Substitutions in an antibody Fv against a Glaciimonas heavy-metal-associated domain

The target is a heavy-metal-associated domain-containing protein from Glaciimonas sp.

Target sequence: MRSETLKLTGTTTQVRADSVIRKLQSVKGVSGVVVVLENSEVNIQFDDQVTSAQELQNVLVQAGYATSPDKSRHGENGSCCGSCGG

Starting Fv, with heavy chain (HC) and light chain (LC) each numbered sequentially: VH: QVQLQESGPGLVKPSETLSLTCTVSGGSVNSAYWSWIRQPPGKGLEWIGYIYHRGSTNYNPSLKSRVTISVDTAKNQFSLNLNSVTAADTAVYYCARMVRGLVYGGPDSPSIDVWGQGTPVTVSS VL: DIVMTQSPLSLPVTPGEPASMSCRSSQSLLGSNGYSSLDWYLQKPGQSPQLLIYLASIRASGVSDRFSGSGSGTNFTLKISRVEAEDVGVYYCMQNFQPPYTFGPGTKVDIK

Structure prediction before any mutation:
């Protein structure tokens, strides 16, 4: 069982936090999701035999709650580099 | 990264008011819950109370009649006043930030994610 | 007030071995969604406390995966999978289910 903290983009409101929690809880292998409003972070507990931090990051990116770190965002538009979003 | 530093006198006479200030750096005092915790010498921790930004307070009932926590937004600080002190108030005083960990459908449970260094206060004549 | 107790109060440990300590509350800390409002803090010698675990089982950012929290309702456990010298200090549980927030008396962890 692993725990990871991932960053969220933008201001985290109660409504946005609830949406993030619901999205991540729907992923197989996730056993706990907590959003820390003041830090714009989400902490995720998960079974690393079923899912991964990278898969969870991708879920957040595809839903519009996060931007890709360099490894998980090959070729996508976003804030990963200034030359990509131009 | 938020950092907290306590300041104030280390020695206070009995029956007087203990006044401490916490300076917030790396963040705004206008976000989060701001709390004071104390630890008497060689003993455990006691939560004193918090102020949520814009003035909502919650105090430990054991101290409620003597405690005021306040915010100074211009200086990015929050403060503790503890009236009518006795030797029992001798402790290390910590200022702290509390943040809410939100879970779906669950209670709002503030945790202490940043602590100050602590400032020792002795109450003695 | 919710009374918190901890056992053992003193826990001698050997580096490289696992360690375990418990915390109990005088009433349930369990919310309707299955999370319990229970934090763990470590106070190393001469330092301020630091958050290790919140909501009974969730590690705070930057905390080693050697630490794990478990339990629900009134009975909680903190485990260290492999003790290191830097783990020496006093471990406090705290309930934040309802004010006034209250700490346990602490478990003092020392090297044997």
């Amino acid at each position: 069982m692993r725990s990871e903290t991932l960053k969220l983009t933008g201001t985290t409101t109660q409504v946005r936090a609830d949406s993030v929690i619901r999205k991540l809880q729907s992923v197989k292998g996730v056993s706990g999701v907590v959003v820390v409003l003041e830090n714009s972070e989400v902490n995720i507990q998960f079974d690393d035999q079923v899912t991964s931090a990278q898969e969870l990051q991708n879920v957040l990116v595809q839903a519009g709650y996060a931007t890709s770190p360099d490894k998980s965002r090959h070729g996508e538009n976003g804030s990963c580099c200034g030359s990509c979003g131009g | 990264q938020v950092q907290l530093q306590e300041s104030g006198p280390g020695l206070v006479k009995p029956s007087e008011t203990l006044s401490l200030t916490c300076t917030v750096s790396g963040g705004s005092v206008n976000s989060a819950y701001w709390s004071w915790i104390r630890q008497p010498p060689g003993k455990g921790l006691e939560w004193i109370g918090y102020i949520y930004h814009r003035g909502s307070t919650n105090y430990n009932p054991s101290l409620k009649s003597r405690v005021t926590i306040s915010v100074d937004t211009a200086k990015n600080q929050f403060s503790l006043n503890l009236n009518s002190v006795t030797a029992a108030d001798t402790a290390v005083y910590y200022c702290a930030r509390m943040v809410r960990g939100l879970v779906y459908g669950g209670p709002d449970s503030p945790s202490i994610d940043v602590w100050g260094q602590g400032t020792p206060v002795t109450v003695s004549s | 007030d919710i009374v918190m107790t901890q056992s053992p109060l003193s826990l001698p440990v050997t580096p490289g071995e696992p360690a375990s300590m418990s915390c109990r509350s005088s009433q349930s800390l369990l919310g309707s969604n299955g999370y319990s409002s229970l934090d763990w803090y470590l106070q190393k010698p001469g330092q301020s406390p630091q958050l290790l675990i919140y909501l009974a089982s969730i590690r705070a950012s930057g905390v080693s995966d050697r630490f794990s929290g478990s339990g629900s309702g009134t009975n909680f456990t903190l485990k260290i999978s492999r003790v290191e010298a830097e783990d020496v200090g006093v471990y406090y549980c705290m309930q934040n289910f309802q004010p006034p927030y209250t700490f346990g008396p602490g478990t003092k962890v020392d090297i044997k």

All structures and binding outcomes here are predictions, with no measured affinities behind them.

Candidate 1 combines HC Y104->L with LC L55->N, and predicted affinity falls. In the starting design, HC Y104 in CDR-H3 lies against target helix residues I21 and R22, while LC L55 in CDR-L2 covers target V34 on a strand. The candidate cannot be placed reliably on the target. A polar asparagine may suit the valine poorly, but the two effects cannot be separated.

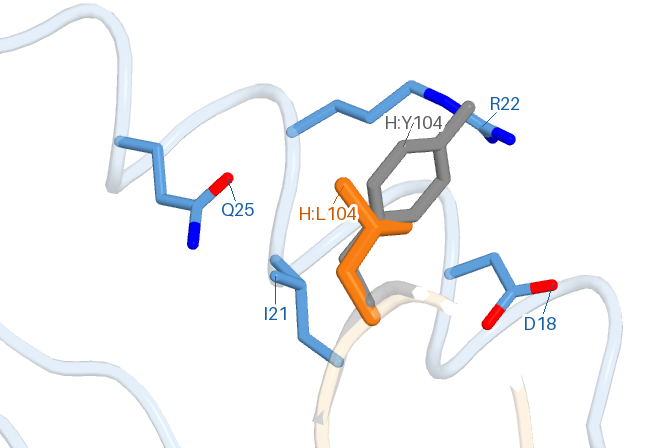
HC Y104->L near target I21 and R22, with the old side chain gray, the new one orange and target residues blue. The close-ups each come from a single predicted structure, whose polar contacts are dashed; the text counts only contacts that most of the models share.

Candidate 2, with LC Y35->M and LC Y54->Q, underperforms the starting design in silico. LC Y35 in CDR-L1 hydrogen-bonds to the backbone of target V33, and framework residue LC Y54 grazes target V34, V36 and N43. The new binding mode is uncertain. Methionine lacks the tyrosine hydroxyl and glutamine offers less nonpolar surface, so either could contribute.

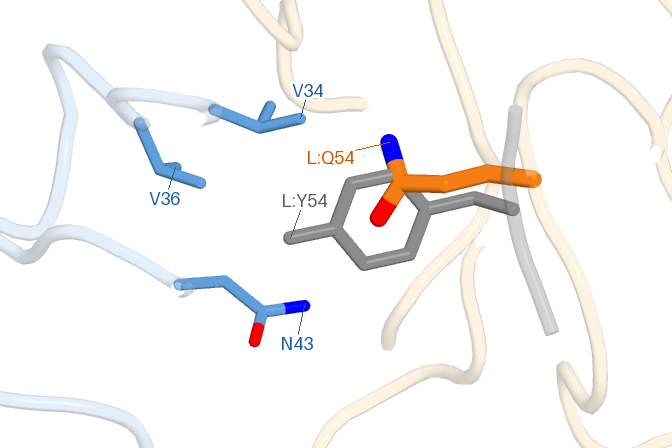
LC Y54->Q beside target V34, V36 and N43.

Computed binding goes down for candidate 3, which pairs HC D113->A with LC I58->D. HC D113 originally has only marginal contact with target N39, whereas LC I58 rests on target V34 and N43. No dependable complex emerges. One plausible cost is placing a charge against the nonpolar valine.

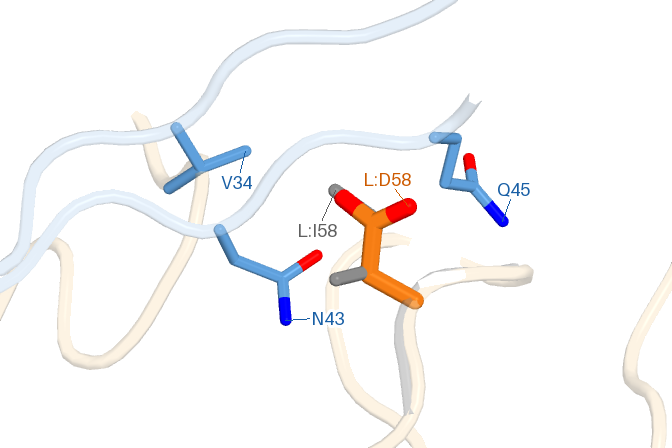
LC I58->D overlaid on the earlier design's pose, with target V34, N43 and Q45.

Candidate 4 carries HC R100->D and HC G101->A and is computed to be unfavorable. HC R100 forms a salt bridge and a backbone hydrogen bond with target E38, and HC G101 skims target V34 and V35. The candidate's placement is unresolved. Aspartate would turn attraction to E38 into repulsion, a likely explanation, although the alanine is not tested alone.

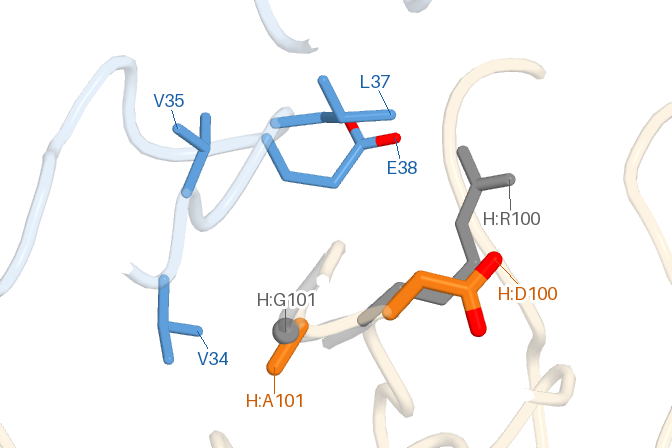
HC R100->D and HC G101->A with target V34, V35, L37 and E38.

With HC G101->L and HC Y104->E in candidate 5, predicted affinity rises sharply. HC L101 lies against target V36, supplying nonpolar surface that glycine lacks. HC E104 trades the tyrosine's contacts with target I21 and R22 for packing and a hydrogen bond at Q25. Nearby, HC A32 meets target E38, and HC R100 contacts target L37 and hydrogen-bonds to Q14, though its salt bridge is absent. Neither substitution can take sole credit, and both are carried forward in the new working design.

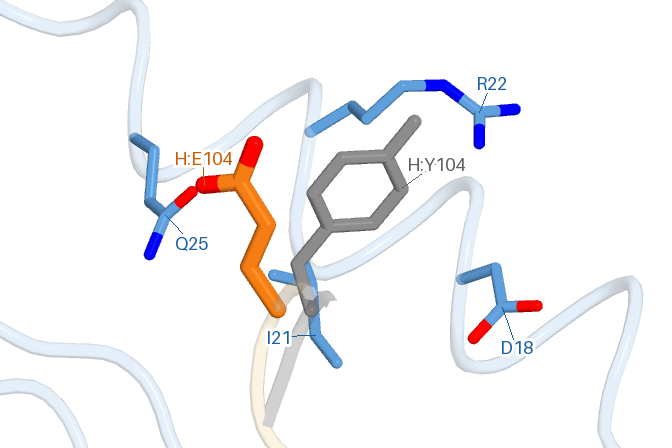
HC Y104->E with target D18, I21, R22 and Q25.

Candidate 6, HC V99->I, underperforms the working design in silico. Isoleucine contacts target V36 and E38 just as valine does. HC R100 regains its salt bridge and HC L101 reaches target V34, but the hydrogen bonds from HC R100 to target Q14 and from HC D113 to target N39 disappear. The extra methyl group may crowd the site and shift the loop.

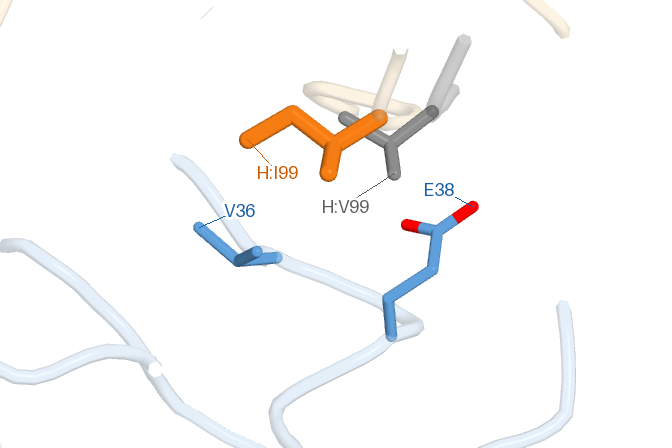
HC V99->I beside target V36 and E38.

Candidate 7 introduces HC R97->Y and HC R100->Y, and computed binding goes down steeply. In the working design, HC R97 hydrogen-bonds to target N39, and HC R100 engages target Q14, L37 and E38 through its side chain and backbone. The candidate has no reliable docked arrangement. Bulky, neutral rings probably cannot replace flexible, positive side chains around the acidic E38, though the share of each is unknown.

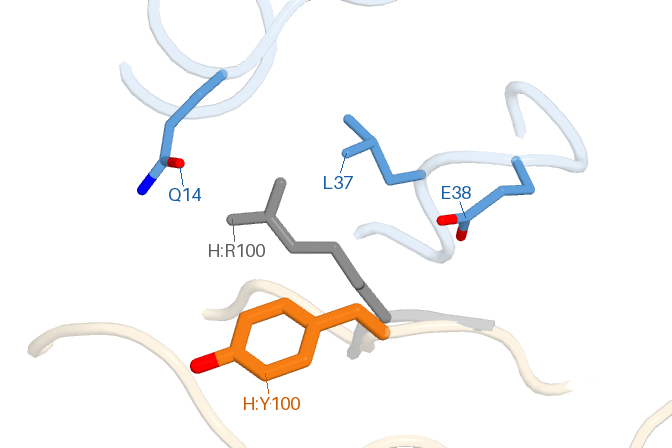
HC R100->Y overlaid on the earlier design's pose, with target Q14, L37 and E38.

HC L102->E, the only substitution in candidate 8, is computed to be strongly unfavorable. The leucine lies against target L37 and makes a backbone-to-backbone hydrogen bond with target V35. With glutamate, the complex is no longer modelled convincingly. Glutamate has the same backbone groups, so the likely cause is a charge in a nonpolar setting.

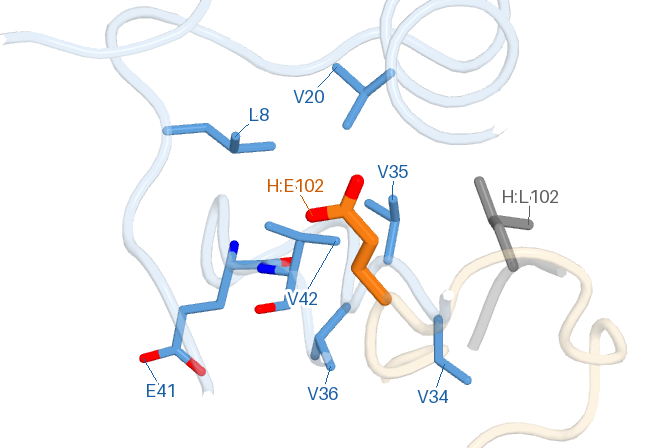
HC L102->E overlaid on the earlier design's pose, with target residues including L8, V20, V35 and V42.

Candidate 9 pairs HC D113->G with LC I58->T and leaves predicted affinity about the same. Glycine gives up the hydrogen bond to target N39, while threonine preserves the contact with target N43. LC Y54 settles against target V34, and HC A32 leaves target E38. HC D113 thus appears dispensable, which points tentatively to LC D58 as the liability in candidate 3. Neither substitution is retained.

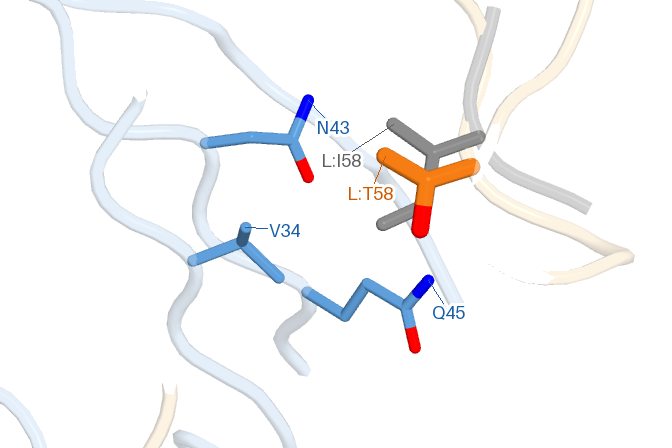
LC I58->T with target V34, N43 and Q45.

Predicted affinity falls markedly in candidate 10, HC V99->H. Histidine still contacts target V36 and E38, and the surrounding changes resemble those of candidate 6, including the same lost hydrogen bonds. In addition, HC R97 meets target E38 and HC L102 loses its contact with target L37. The ring may displace the loop further than isoleucine does, suggesting limited room here.

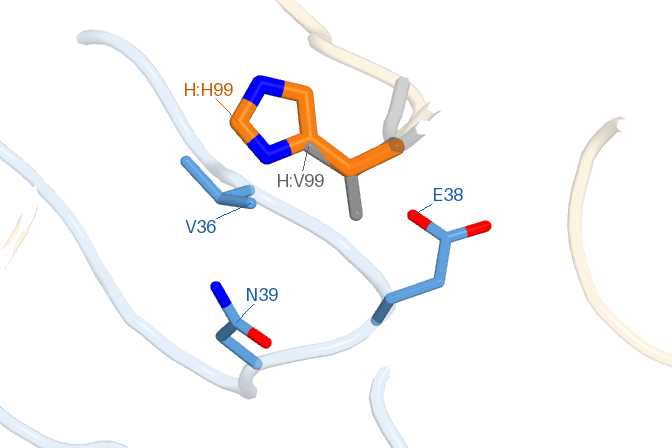
HC V99->H with target V36, E38 and N39.

For candidate 11, HC S31->G with HC L101->Q, computed binding goes down. HC position 31 in CDR-H1 only brushes target E38 with either residue. HC Q101 contacts target V34 instead of V36. HC R100 exchanges its bond to target Q14 for the E38 salt bridge, and packing is lost between HC E104 and target Q25 and between LC Y35 and target V34. Removing leucine from V36 is the more plausible cause, although it is not isolated.

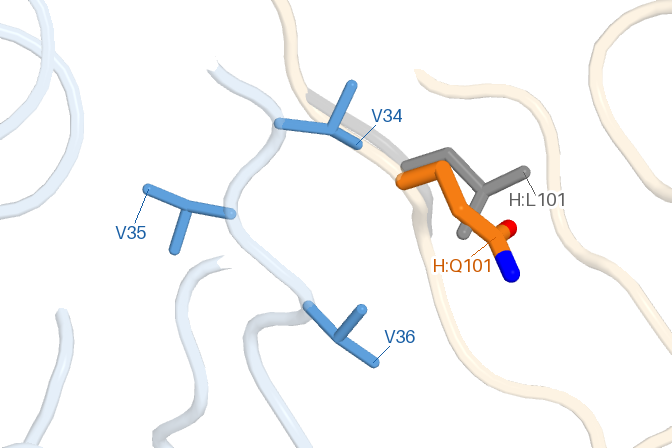
HC L101->Q with target V34, V35 and V36.

Candidate 12, combining HC V99->A and HC E104->L, outperforms the working design in silico. Alanine keeps the contact with target E38 but not V36. HC L104 gives up the hydrogen bond to target Q25 and lies against both Q25 and I21. HC R97 meets target E38, LC S61 hydrogen-bonds to target E41, and HC R100 again swaps Q14 for the salt bridge. That swap also occurs in candidates that underperform, so it is unlikely to explain the gain alone. Relief of crowding and nonpolar cover for I21 may both help, and both substitutions enter the working design.

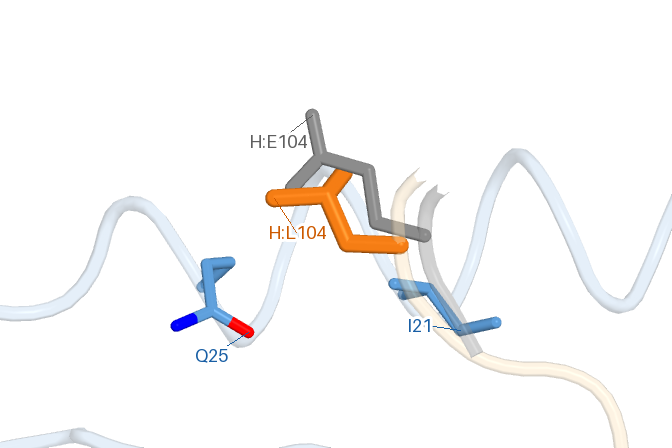
HC E104->L beside target I21 and Q25.

Candidate 13 adds HC S31->R and LC S57->H, with essentially no change in computed binding. Where serine has no stable contact, HC R31 hydrogen-bonds to the backbone of target T12 and L37. LC position 57 stays at the fringe of target Q45. The new bonds bring no net predicted benefit, perhaps because they only replace bonds to water, and the working design stands.

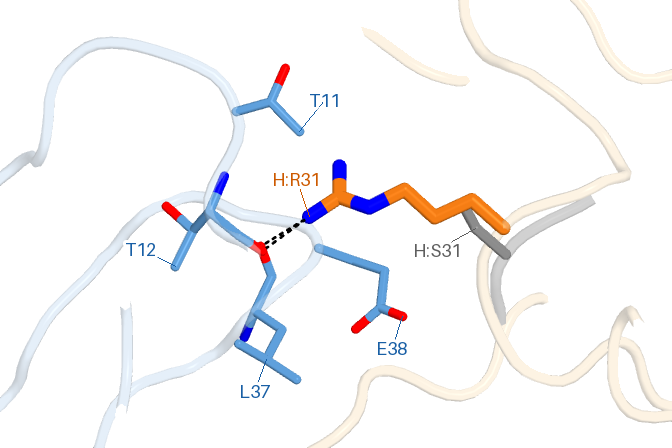
HC S31->R with target T11, T12, L37 and E38.

Candidate 14 restores tyrosine through HC L104->Y and is computed to be roughly neutral. Both side chains lie against target I21 and Q25, so this helix surface appears to accept either. That casts suspicion on LC N55 in candidate 1, although the surrounding sequence differs. Leucine stays in the working design.

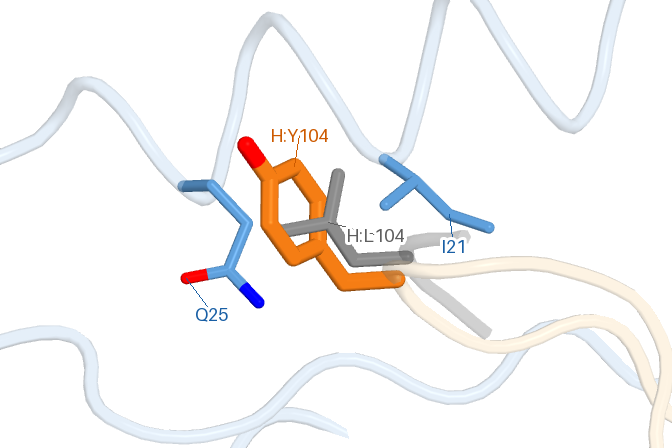
HC L104->Y beside target I21 and Q25.

Predicted affinity rises with HC P110->L in candidate 15. Neither residue makes a lasting contact with the target, so the contacts do not explain the gain. Replacing a rigid proline might let CDR-H3 settle more favorably, but this is conjecture. The substitution joins the working design.

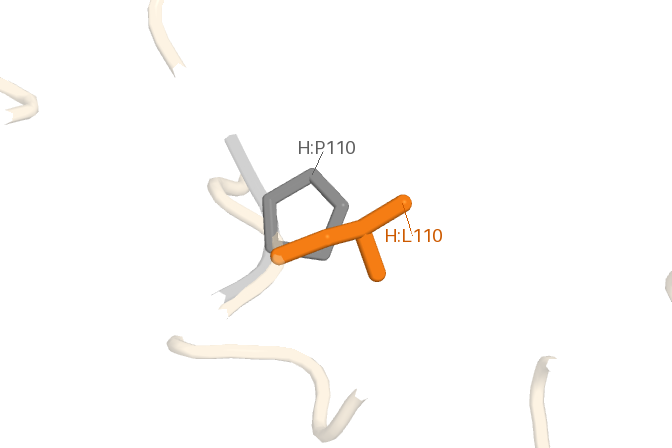
HC P110->L, with no target residue close enough to be drawn.

Candidate 16, with HC M98->L and HC P107->I, performs about as well as the working design in silico. HC position 98 remains marginal to target E38, while HC I107 reaches target Q14, with which the proline has no steady contact. The added packing yields no clear advantage, and neither substitution is kept.

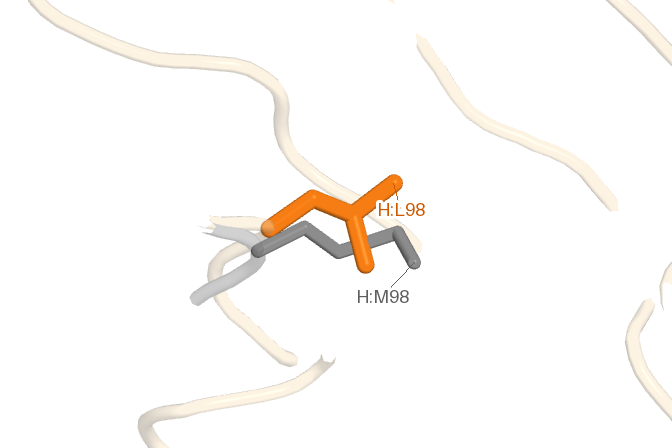
HC M98->L, with no target residue near enough to appear.

The best design overall is candidate 15, which differs from the start by HC V99->A, G101->L, Y104->L and P110->L. Its interface is modelled with confidence, and it far outperforms the starting design in silico.

Final sequence: VH: QVQLQESGPGLVKPSETLSLTCTVSGGSVNSAYWSWIRQPPGKGLEWIGYIYHRGSTNYNPSLKSRVTISVDTAKNQFSLNLNSVTAADTAVYYCARMARLLVLGGPDSLSIDVWGQGTPVTVSS VL: DIVMTQSPLSLPVTPGEPASMSCRSSQSLLGSNGYSSLDWYLQKPGQSPQLLIYLASIRASGVSDRFSGSGSGTNFTLKISRVEAEDVGVYYCMQNFQPPYTFGPGTKVDIK

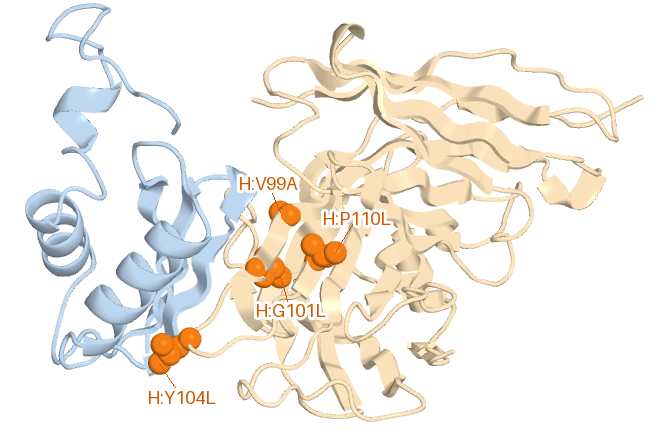
The final complex, with the target pale blue, the binder pale orange and side chains that differ from the start as orange spheres.

The predictions favor a binder that covers the target's V34 to L37 stretch with nonpolar side chains. HC L101 lies on target V36, HC L102 contacts target L37 and Q14 while pairing with the V35 backbone, and HC V103 meets target V34. LC Y35, Y54, L55 and I58 complete the cover over target V34 and V36. Around target E38 and N39, the favored arrangement is arginine at HC 97 and 100 with a small residue at HC 99. Leucine or tyrosine serves at HC 104 against target I21 and Q25, and leucine is preferred to proline at HC 110 despite lacking direct contact.

The predictions argue most directly against glutamate at HC 102 and side chains larger than valine at HC 99. Paired substitutions also caution against replacing the two arginines, changing LC Y35 and Y54 together, and introducing glutamine at HC 101, asparagine at LC 55 or aspartate at LC 58. Extra peripheral contacts, as at HC 31 and 107, bring no evident gain in computed binding.